A minibinder against the Metanogen output domain-containing protein from Methanococcales

The binder covers a mostly helical surface on its target, the Metanogen output domain-containing protein from Methanococcales. Leucines, valines, isoleucines and methionines make up much of this surface, with some charged and polar side chains among them.

Target sequence: MVVDSYKKLVEDRHLKNLHIVLTSLMAELSKIGILNQGTTNVVGEGVGKKVARCIKDIHPDIPNDEKELIKFLIKFCDMCDDYIVEDEIIGIKSDKCRYCPKQIGEAEIPGSACPIPSMIVSMLNELNGKKTHKIHLINGKILMKKDGYCWFKIK

The starting design is an 88-residue minibinder: NKPRKRILEILLEKMEKMFKRFKSVNSGKYSKDIIRIFEVFFKLFKKFAKDEDDSDDDNIYEIFMFFFFVENMLNVVIKVMKIEKKRQ

A model of the two together, with the target as the first chain:
């Protein structure tokens, strides 16, 4: 049943009310063509800059190691509980990402409209004070879904 | 506590001002669908922001994340609408 599938999705991703509202808004804007991968990158970039500036204002102890810094940012933004961070590639569990609008609010969004890669790149560049990272395409796409993860490269 | 609710009120006020400005400039039929979408989600945001369960310390970062996303999505809508006006 669609209702039972929706409840399971909320429980499996540990979604809070604001996650549901946000992803539903993204899905609606995608349905009318306002959000696509290009405009979603712009959104993610803007969000990432704001988050990084908040981090700098709070002055928390942040990791010096790049791999640990990326893990910190994923946790700080509450993106997902299940992720893989390697030197050049990041994996976010596809069905547990809290910012994925797919299957939320009955919206089915074809292709990729994911803010995560641009958000992380933007945060890293802002925290580093210079452009140290950029999105690298995998087979012409911003991310690749494989083995239950959304994989992307930012170096 | 008062600082958390104050921050939330400030964020709501900023979003409403941005949206009010958008509505005053973009009154076409395409804009009305976008306006209705954002109005529904602002009402939901206000409701959840007033819930005491949603205002604990663990939720403050989610409120900022929501605000940042909505602010940037509205900015993108504004840019897209400017491009469409030029083409007409």
């Amino acid at each position: 049943m669609v209702v039972d599938s929706y409840k399971k999705l909320v429980e499996d991703r540990h979604l809070k009310n604001l996650h549901i509202v946000l992803t539903s808004l993204m899905a609606e804007l995608s349905k009318i063509g306002i959000l696509n991968q290009g405009t979603t990158n712009v959104v993610g970039e803007g969000v990432g800059k704001k988050v990084a500036r908040c981090i700098k204002d709070i002055h928390p102890d942040i990791p010096n190691d790049e791999k640990e810094l990326i893990k910190f940012l994923i946790k700080f933004c509450d993106m997902c509980d299940d992720y893989i961070v390697e030197d050049e590639i990041i994996g976010i569990k596809s069905d547990k990402c809290r910012y994925c609008p797919k299957q939320i609010g009955e919206a089915e969004i074809p292709g990729s409209a994911c803010p995560i890669p641009s958000m992380i790149v933007s945060m890293l560049n802002e925290l580093n004070g210079k452009k140290t990272h950029k999105i690298h395409l995998i087979n012409g796409k911003i991310l690749m879904k494989k083995d239950g993860y959304c994989w992307f490269k930012i170096k | 506590n008062k600082p958390r609710k104050r921050i939330l009120e400030i964020l709501l006020e900023k979003m409403e001002k941005m949206f009010k400005r958008f509505k005053s400039v973009n009154s076409g039929k395409y804009s009305k669908d976008i306006i209705r979408i954002f109005e529904v989600f602002f009402k939901l945001f206000k409701k959840f922001a007033k819930d005491e369960d949603d205002s604990d310390d663990d939720n403050i970062y989610e409120i900022f994340m929501f605000f940042f996303f909505v602010e940037n999505m509205l900015n993108v809508v504004i840019k897209v609408m400017k491009i469409e006006k030029k083409r007409q």

Every structure here is a prediction, and the effect of each edit is inferred from the modelled interface rather than measured.

The binder's second helix lies along the target from Asn17 to Ile34. Its third helix meets part of that stretch, the target helix running from Thr39 to Ile58, and more distant target residues such as Tyr99 and Met119. Each mutant is made from the current lead, the best design so far, and compared with it.

The first mutant changes binder tyrosine 30 to tryptophan, phenylalanine 48 to leucine and methionine 65 to alanine. It is predicted to bind more loosely than the starting design, which remains the current lead. Before the edits, Tyr30 rests on target Ile34, Phe48 on target Asn17 and Val21, and Met65 among target Val51, Cys77, Tyr99 and Met119. The mutant cannot be placed reliably on the target. Alanine may leave a hollow where methionine sat, but any of the edits could be responsible.

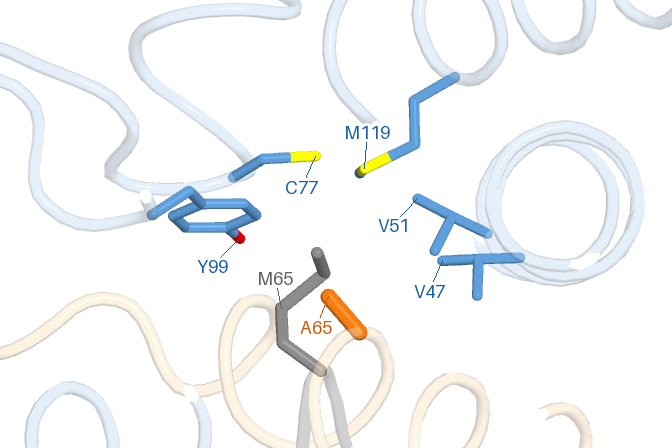
Binder methionine 65 to alanine, with the old side chain in gray, the new one in orange, and target Val47, Val51, Cys77, Tyr99 and Met119 in blue. Throughout, dashed lines are the polar contacts of just the one model drawn; some don't hold up in repeat predictions, and the text doesn't count them.

With binder isoleucine 63 changed to phenylalanine, predicted affinity stays about level with the current lead. Isoleucine only grazes target Leu18, whereas the larger ring lies against it. Binder Phe48 also reaches that leucine, while binder Met65 loses target Met119. These shifts may offset one another, and the edit is not kept.

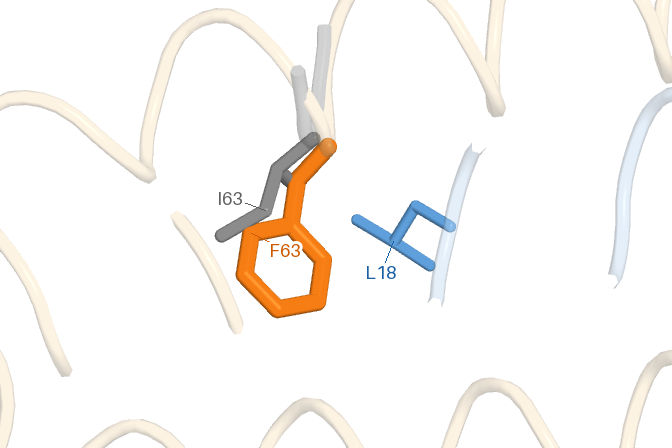
Binder isoleucine 63 to phenylalanine, beside target Leu18.

Think of binder glutamate 62 to leucine as a predicted upgrade to binding. On the third helix, Glu62 forms a salt bridge with target Lys16 but also sits near the negative charge of target Asp78. Leucine still touches Lys16 and adds target Leu18 and His19. Binder Asp56 now pairs with Lys16, binder Phe41 and Phe48 gain target Glu28 and Leu18 respectively, and binder Met65 loses target Met119. The benefit plausibly comes from trading a repulsion for nonpolar contact while another residue supplies the salt bridge. This mutant becomes the current lead.

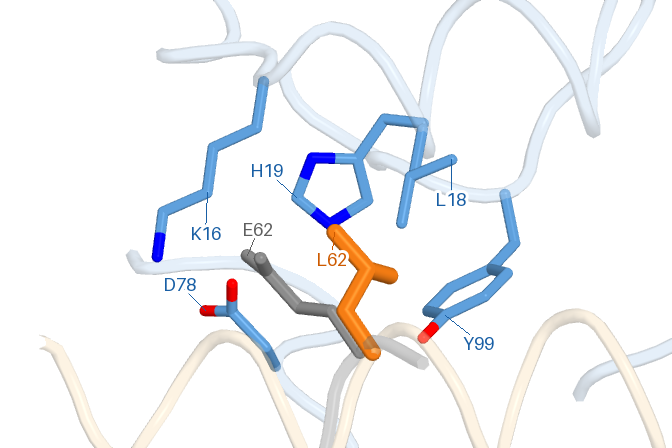
Binder glutamate 62 to leucine, with target Lys16, Leu18, His19, Asp78 and Tyr99.

Binder valine 76 to threonine is a predicted setback. Val76 sits against target Thr39, Val42 and Val43, and threonine keeps only Thr39. The two side chains have nearly the same shape, but threonine replaces a methyl group with a hydroxyl, which probably suits the target's valines poorly. The current lead keeps valine.

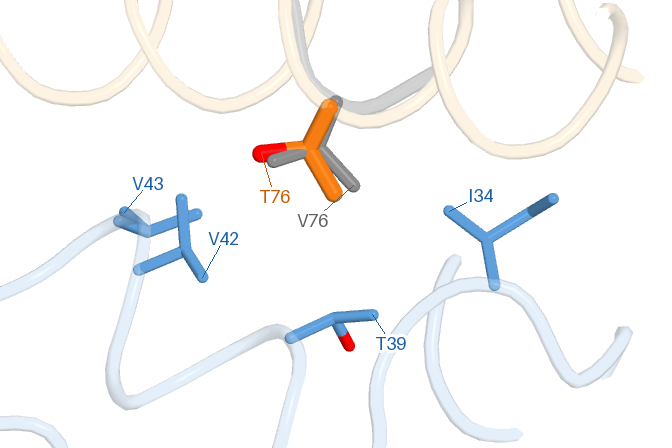
Binder valine 76 to threonine, with target Ile34, Thr39, Val42 and Val43.

Changing binder phenylalanine 69 to alanine gives a design expected to bind far more loosely than the current lead. The ring reaches from the third helix into a pocket formed by target Leu22, Met26, Val43, Val47, Tyr99, Pro115 and Met119. With alanine, no dependable bound arrangement emerges. A lone methyl group presumably cannot fill that pocket, and the edit is dropped.

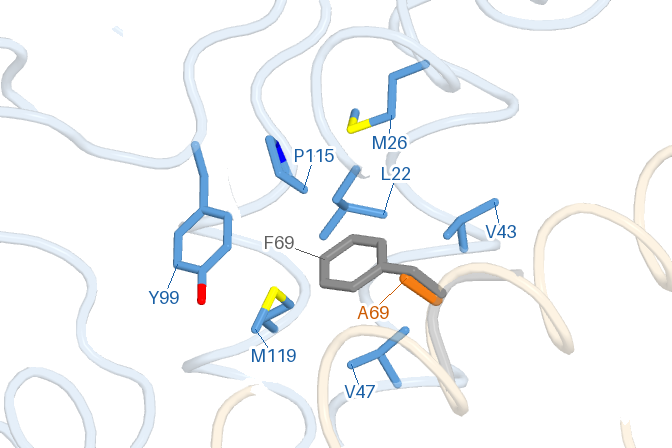
Binder phenylalanine 69 to alanine, among target Leu22, Met26, Val43, Val47, Tyr99, Pro115 and Met119.

For binder glutamate 71 to proline, predicted affinity falls sharply. Glu71 makes a salt bridge with target Lys50, and the mutant's position on the target is uncertain. Proline removes the charge, but it also lacks the backbone hydrogen that a helix uses for hydrogen bonding. The loss may therefore reflect a distorted third helix as much as a missing salt bridge. Glutamate stays.

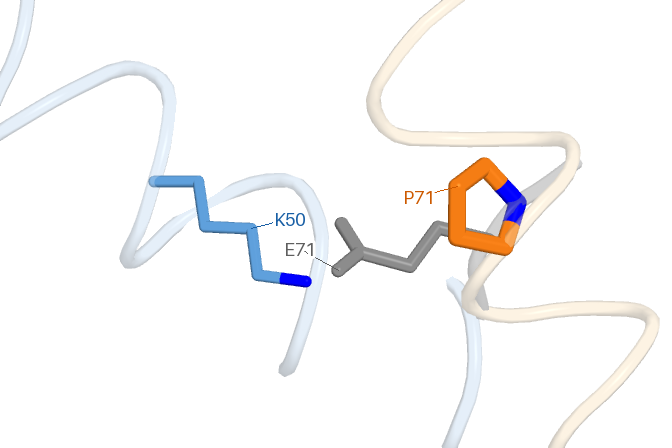
Binder glutamate 71 to proline, beside target Lys50.

Think of binder asparagine 72 to glutamate as roughly neutral for modelled binding. Both side chains lie against target Val43, Gly46 and Val47. Glutamate adds a salt bridge with target Lys50, while binder Phe69 loses target Met26. The new pairing may add little because binder Glu71 already engages that lysine, and because taking a charge out of water is costly. The current lead is unchanged.

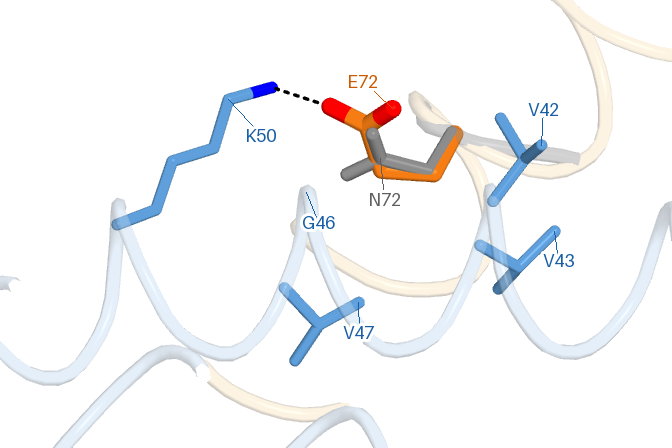
Binder asparagine 72 to glutamate, with target Val42, Val43, Gly46, Val47 and Lys50.

Changing binder phenylalanine 68 to arginine, valine 76 to leucine and valine 77 to isoleucine is predicted to be a wash. Arg68 keeps target Val47 and Lys50, gives up Val51 and Cys54, and brings a positive charge close to that lysine. Leu76 holds target Thr39 but loses Val42 and Val43, and binder Met73 loses target Met26. Ile77, however, settles against target Ile34, which valine hardly reached. That gain may balance the losses, or these positions may simply be tolerant. None of the edits is kept.

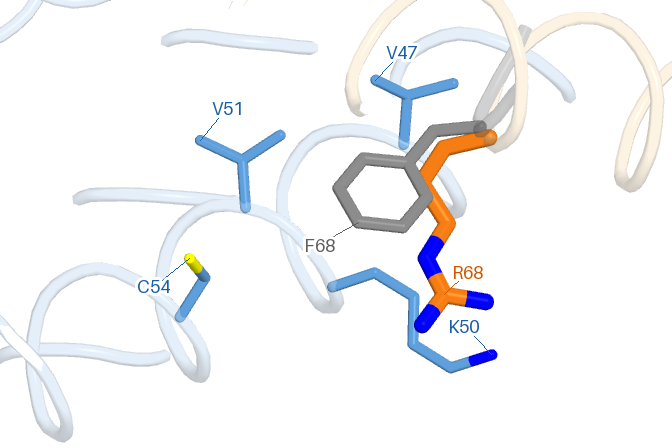
Binder phenylalanine 68 to arginine, with target Val47, Lys50, Val51 and Cys54.

The next mutant changes binder phenylalanine 41 to tryptophan, leucine 44 to valine and phenylalanine 45 to histidine. Its computed binding is much looser than that of the current lead. On the second helix, Phe41 covers target Val21, Ser24, Leu25 and Glu28, Leu44 touches target Val21, and Phe45 touches target Leu18. The mutant yields no trustworthy complex and is set aside. Making one side chain bigger, one shorter and one more polar may spoil the fit, though their effects cannot be separated.

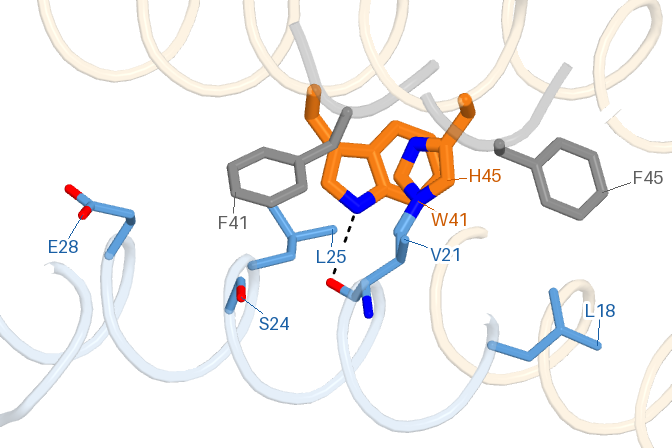
Binder phenylalanine 41 to tryptophan and phenylalanine 45 to histidine, with target Leu18, Val21, Ser24, Leu25 and Glu28.

With binder phenylalanine 69 changed to tryptophan, predicted affinity falls. Tryptophan touches the same pocket residues as phenylalanine, while binder Phe48 loses target Leu18. Together with the larger drop for alanine, this suggests a pocket sized for phenylalanine, where extra bulk costs less than an empty space. Phe69 stays.

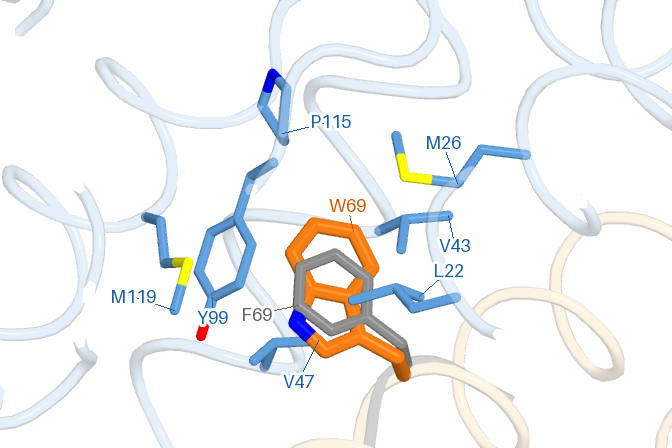
Binder phenylalanine 69 to tryptophan, among target Leu22, Met26, Val43, Val47, Tyr99, Pro115 and Met119.

Binder tyrosine 30 to arginine counts as an upgrade to predicted binding. On the second helix, tyrosine leans on Ile34 in a target loop. Arginine instead forms a hydrogen bond to the backbone of target Ile32, at the end of a helix. Carbonyl oxygens at a helix's C-terminal end often lack partners, so a long, positively charged donor probably suits this spot. Arg30 joins Leu62 in the current lead.

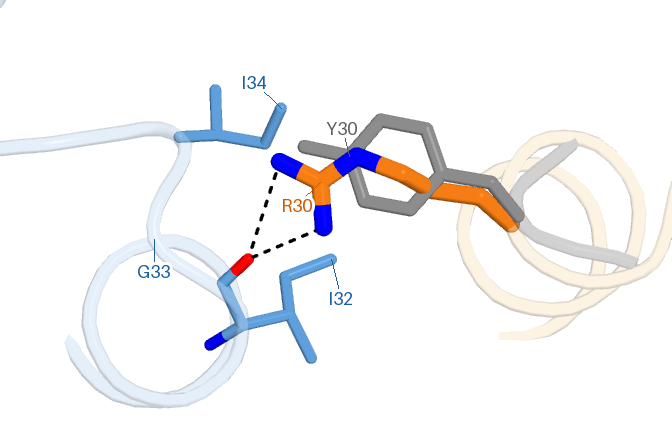
Binder tyrosine 30 to arginine, with target Ile32, Gly33 and Ile34.

Binder isoleucine 37 to glutamine is expected to be a large setback. Either side chain touches target Glu28. Elsewhere, binder Tyr61 gains target Ile58 and binder Phe69 loses target Met26. These contacts do not explain so large a drop. One possibility is that the second helix needs a nonpolar residue here to seat properly. Isoleucine is retained.

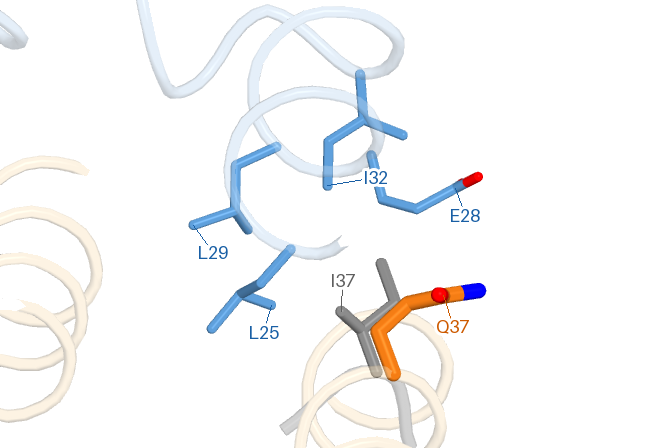
Binder isoleucine 37 to glutamine, with target Leu25, Glu28, Leu29 and Ile32.

Another mutant changes binder isoleucine 37 to phenylalanine, phenylalanine 68 to leucine and asparagine 72 to leucine. It is predicted to bind far more loosely than the current lead. Beforehand, Ile37 meets target Glu28, while Phe68 and Asn72 line the target helix from Val43 to Cys54. Afterward, the binder has no reliable placement, so the edits are discarded. All the new side chains are hydrophobic, which suggests that shape matters as well as oiliness, but no single edit can be blamed.

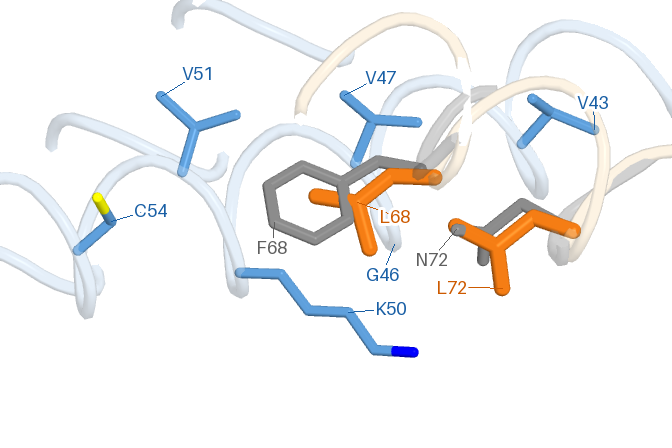
Binder asparagine 72 to leucine and phenylalanine 68 to leucine, with target Val43, Gly46, Val47, Lys50, Val51 and Cys54.

For binder phenylalanine 38 to arginine, phenylalanine 41 to tryptophan and valine 76 to phenylalanine together, modelled affinity falls steeply. In the current lead, Phe38 rests on target Leu25 and Leu29, Phe41 lies along the same target helix, and Val76 meets target Thr39, Val42 and Val43. The mutant's complex is too uncertain to read. A charge among leucines could be at fault, as could crowding by either larger ring. The current lead stands.

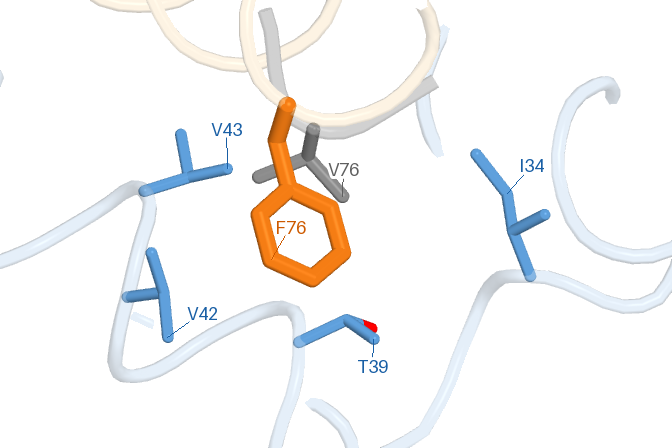
Binder valine 76 to phenylalanine, with target Ile34, Thr39, Val42 and Val43.

Think of binder phenylalanine 41 to histidine, phenylalanine 48 to leucine and phenylalanine 66 to valine, taken together, as a predicted upgrade to binding. His41 keeps target Val21, Ser24 and Leu25, loses Glu28, and forms hydrogen bonds to Ser24 and the backbone of Leu25. Leu48 keeps target Asn17 and Leu18 but releases Val21. Val66 keeps target Val21 and Leu22 and adds Leu18. Binder Tyr61, Met65 and Val70 gain target Ile58, Met119 and Leu25 respectively, while binder Phe69 loses target Met26. Smaller side chains and new hydrogen bonds may let the helices settle more snugly, but the credit belongs to the set, and all three edits are carried forward.

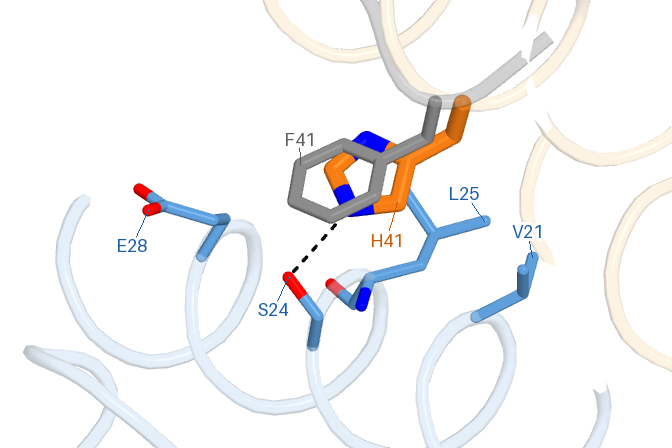
Binder phenylalanine 41 to histidine, with target Val21, Ser24, Leu25 and Glu28.

The best design overall thus carries Arg30, His41, Leu48, Leu62 and Val66. It is predicted to bind far better than the starting design, and its interface is modelled with confidence.

Final sequence: NKPRKRILEILLEKMEKMFKRFKSVNSGKRSKDIIRIFEVHFKLFKKLAKDEDDSDDDNIYLIFMVFFFVENMLNVVIKVMKIEKKRQ

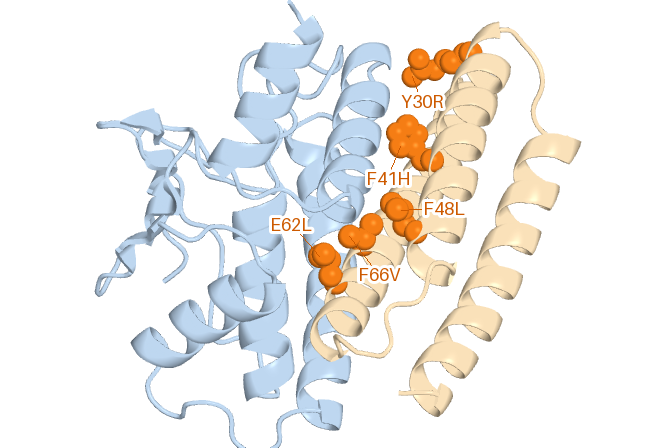
The whole final complex, with the target in pale blue, the binder in pale orange, and the side chains that differ from the start as orange spheres.

Against this target, the predictions favor two helices with a closely fitted, mostly nonpolar face. Binder Phe69 is the clearest anchor, filling the pocket around target Leu22, Val47 and Tyr99 and faring better than alanine or tryptophan. Binder Ile37 and Val76 are preferred to the polar replacements tried, and leucine is preferred to glutamate at binder position 62, near target Leu18 and Asp78. Binder Phe38, Phe45 and Met65 add hydrophobic contact, though they are only ever edited alongside other residues.

The predictions favor polar side chains where a partner is available: binder Arg30 at the backbone of target Ile32, binder Glu71 at target Lys50, and binder His41 at target Ser24, this last in company with the smaller binder Leu48 and Val66. They show no gain from a second acid beside target Lys50. They argue against proline within the third helix, against emptying or overfilling the anchor pocket, and, less certainly, against tryptophan at binder position 41 or a charge at binder position 38.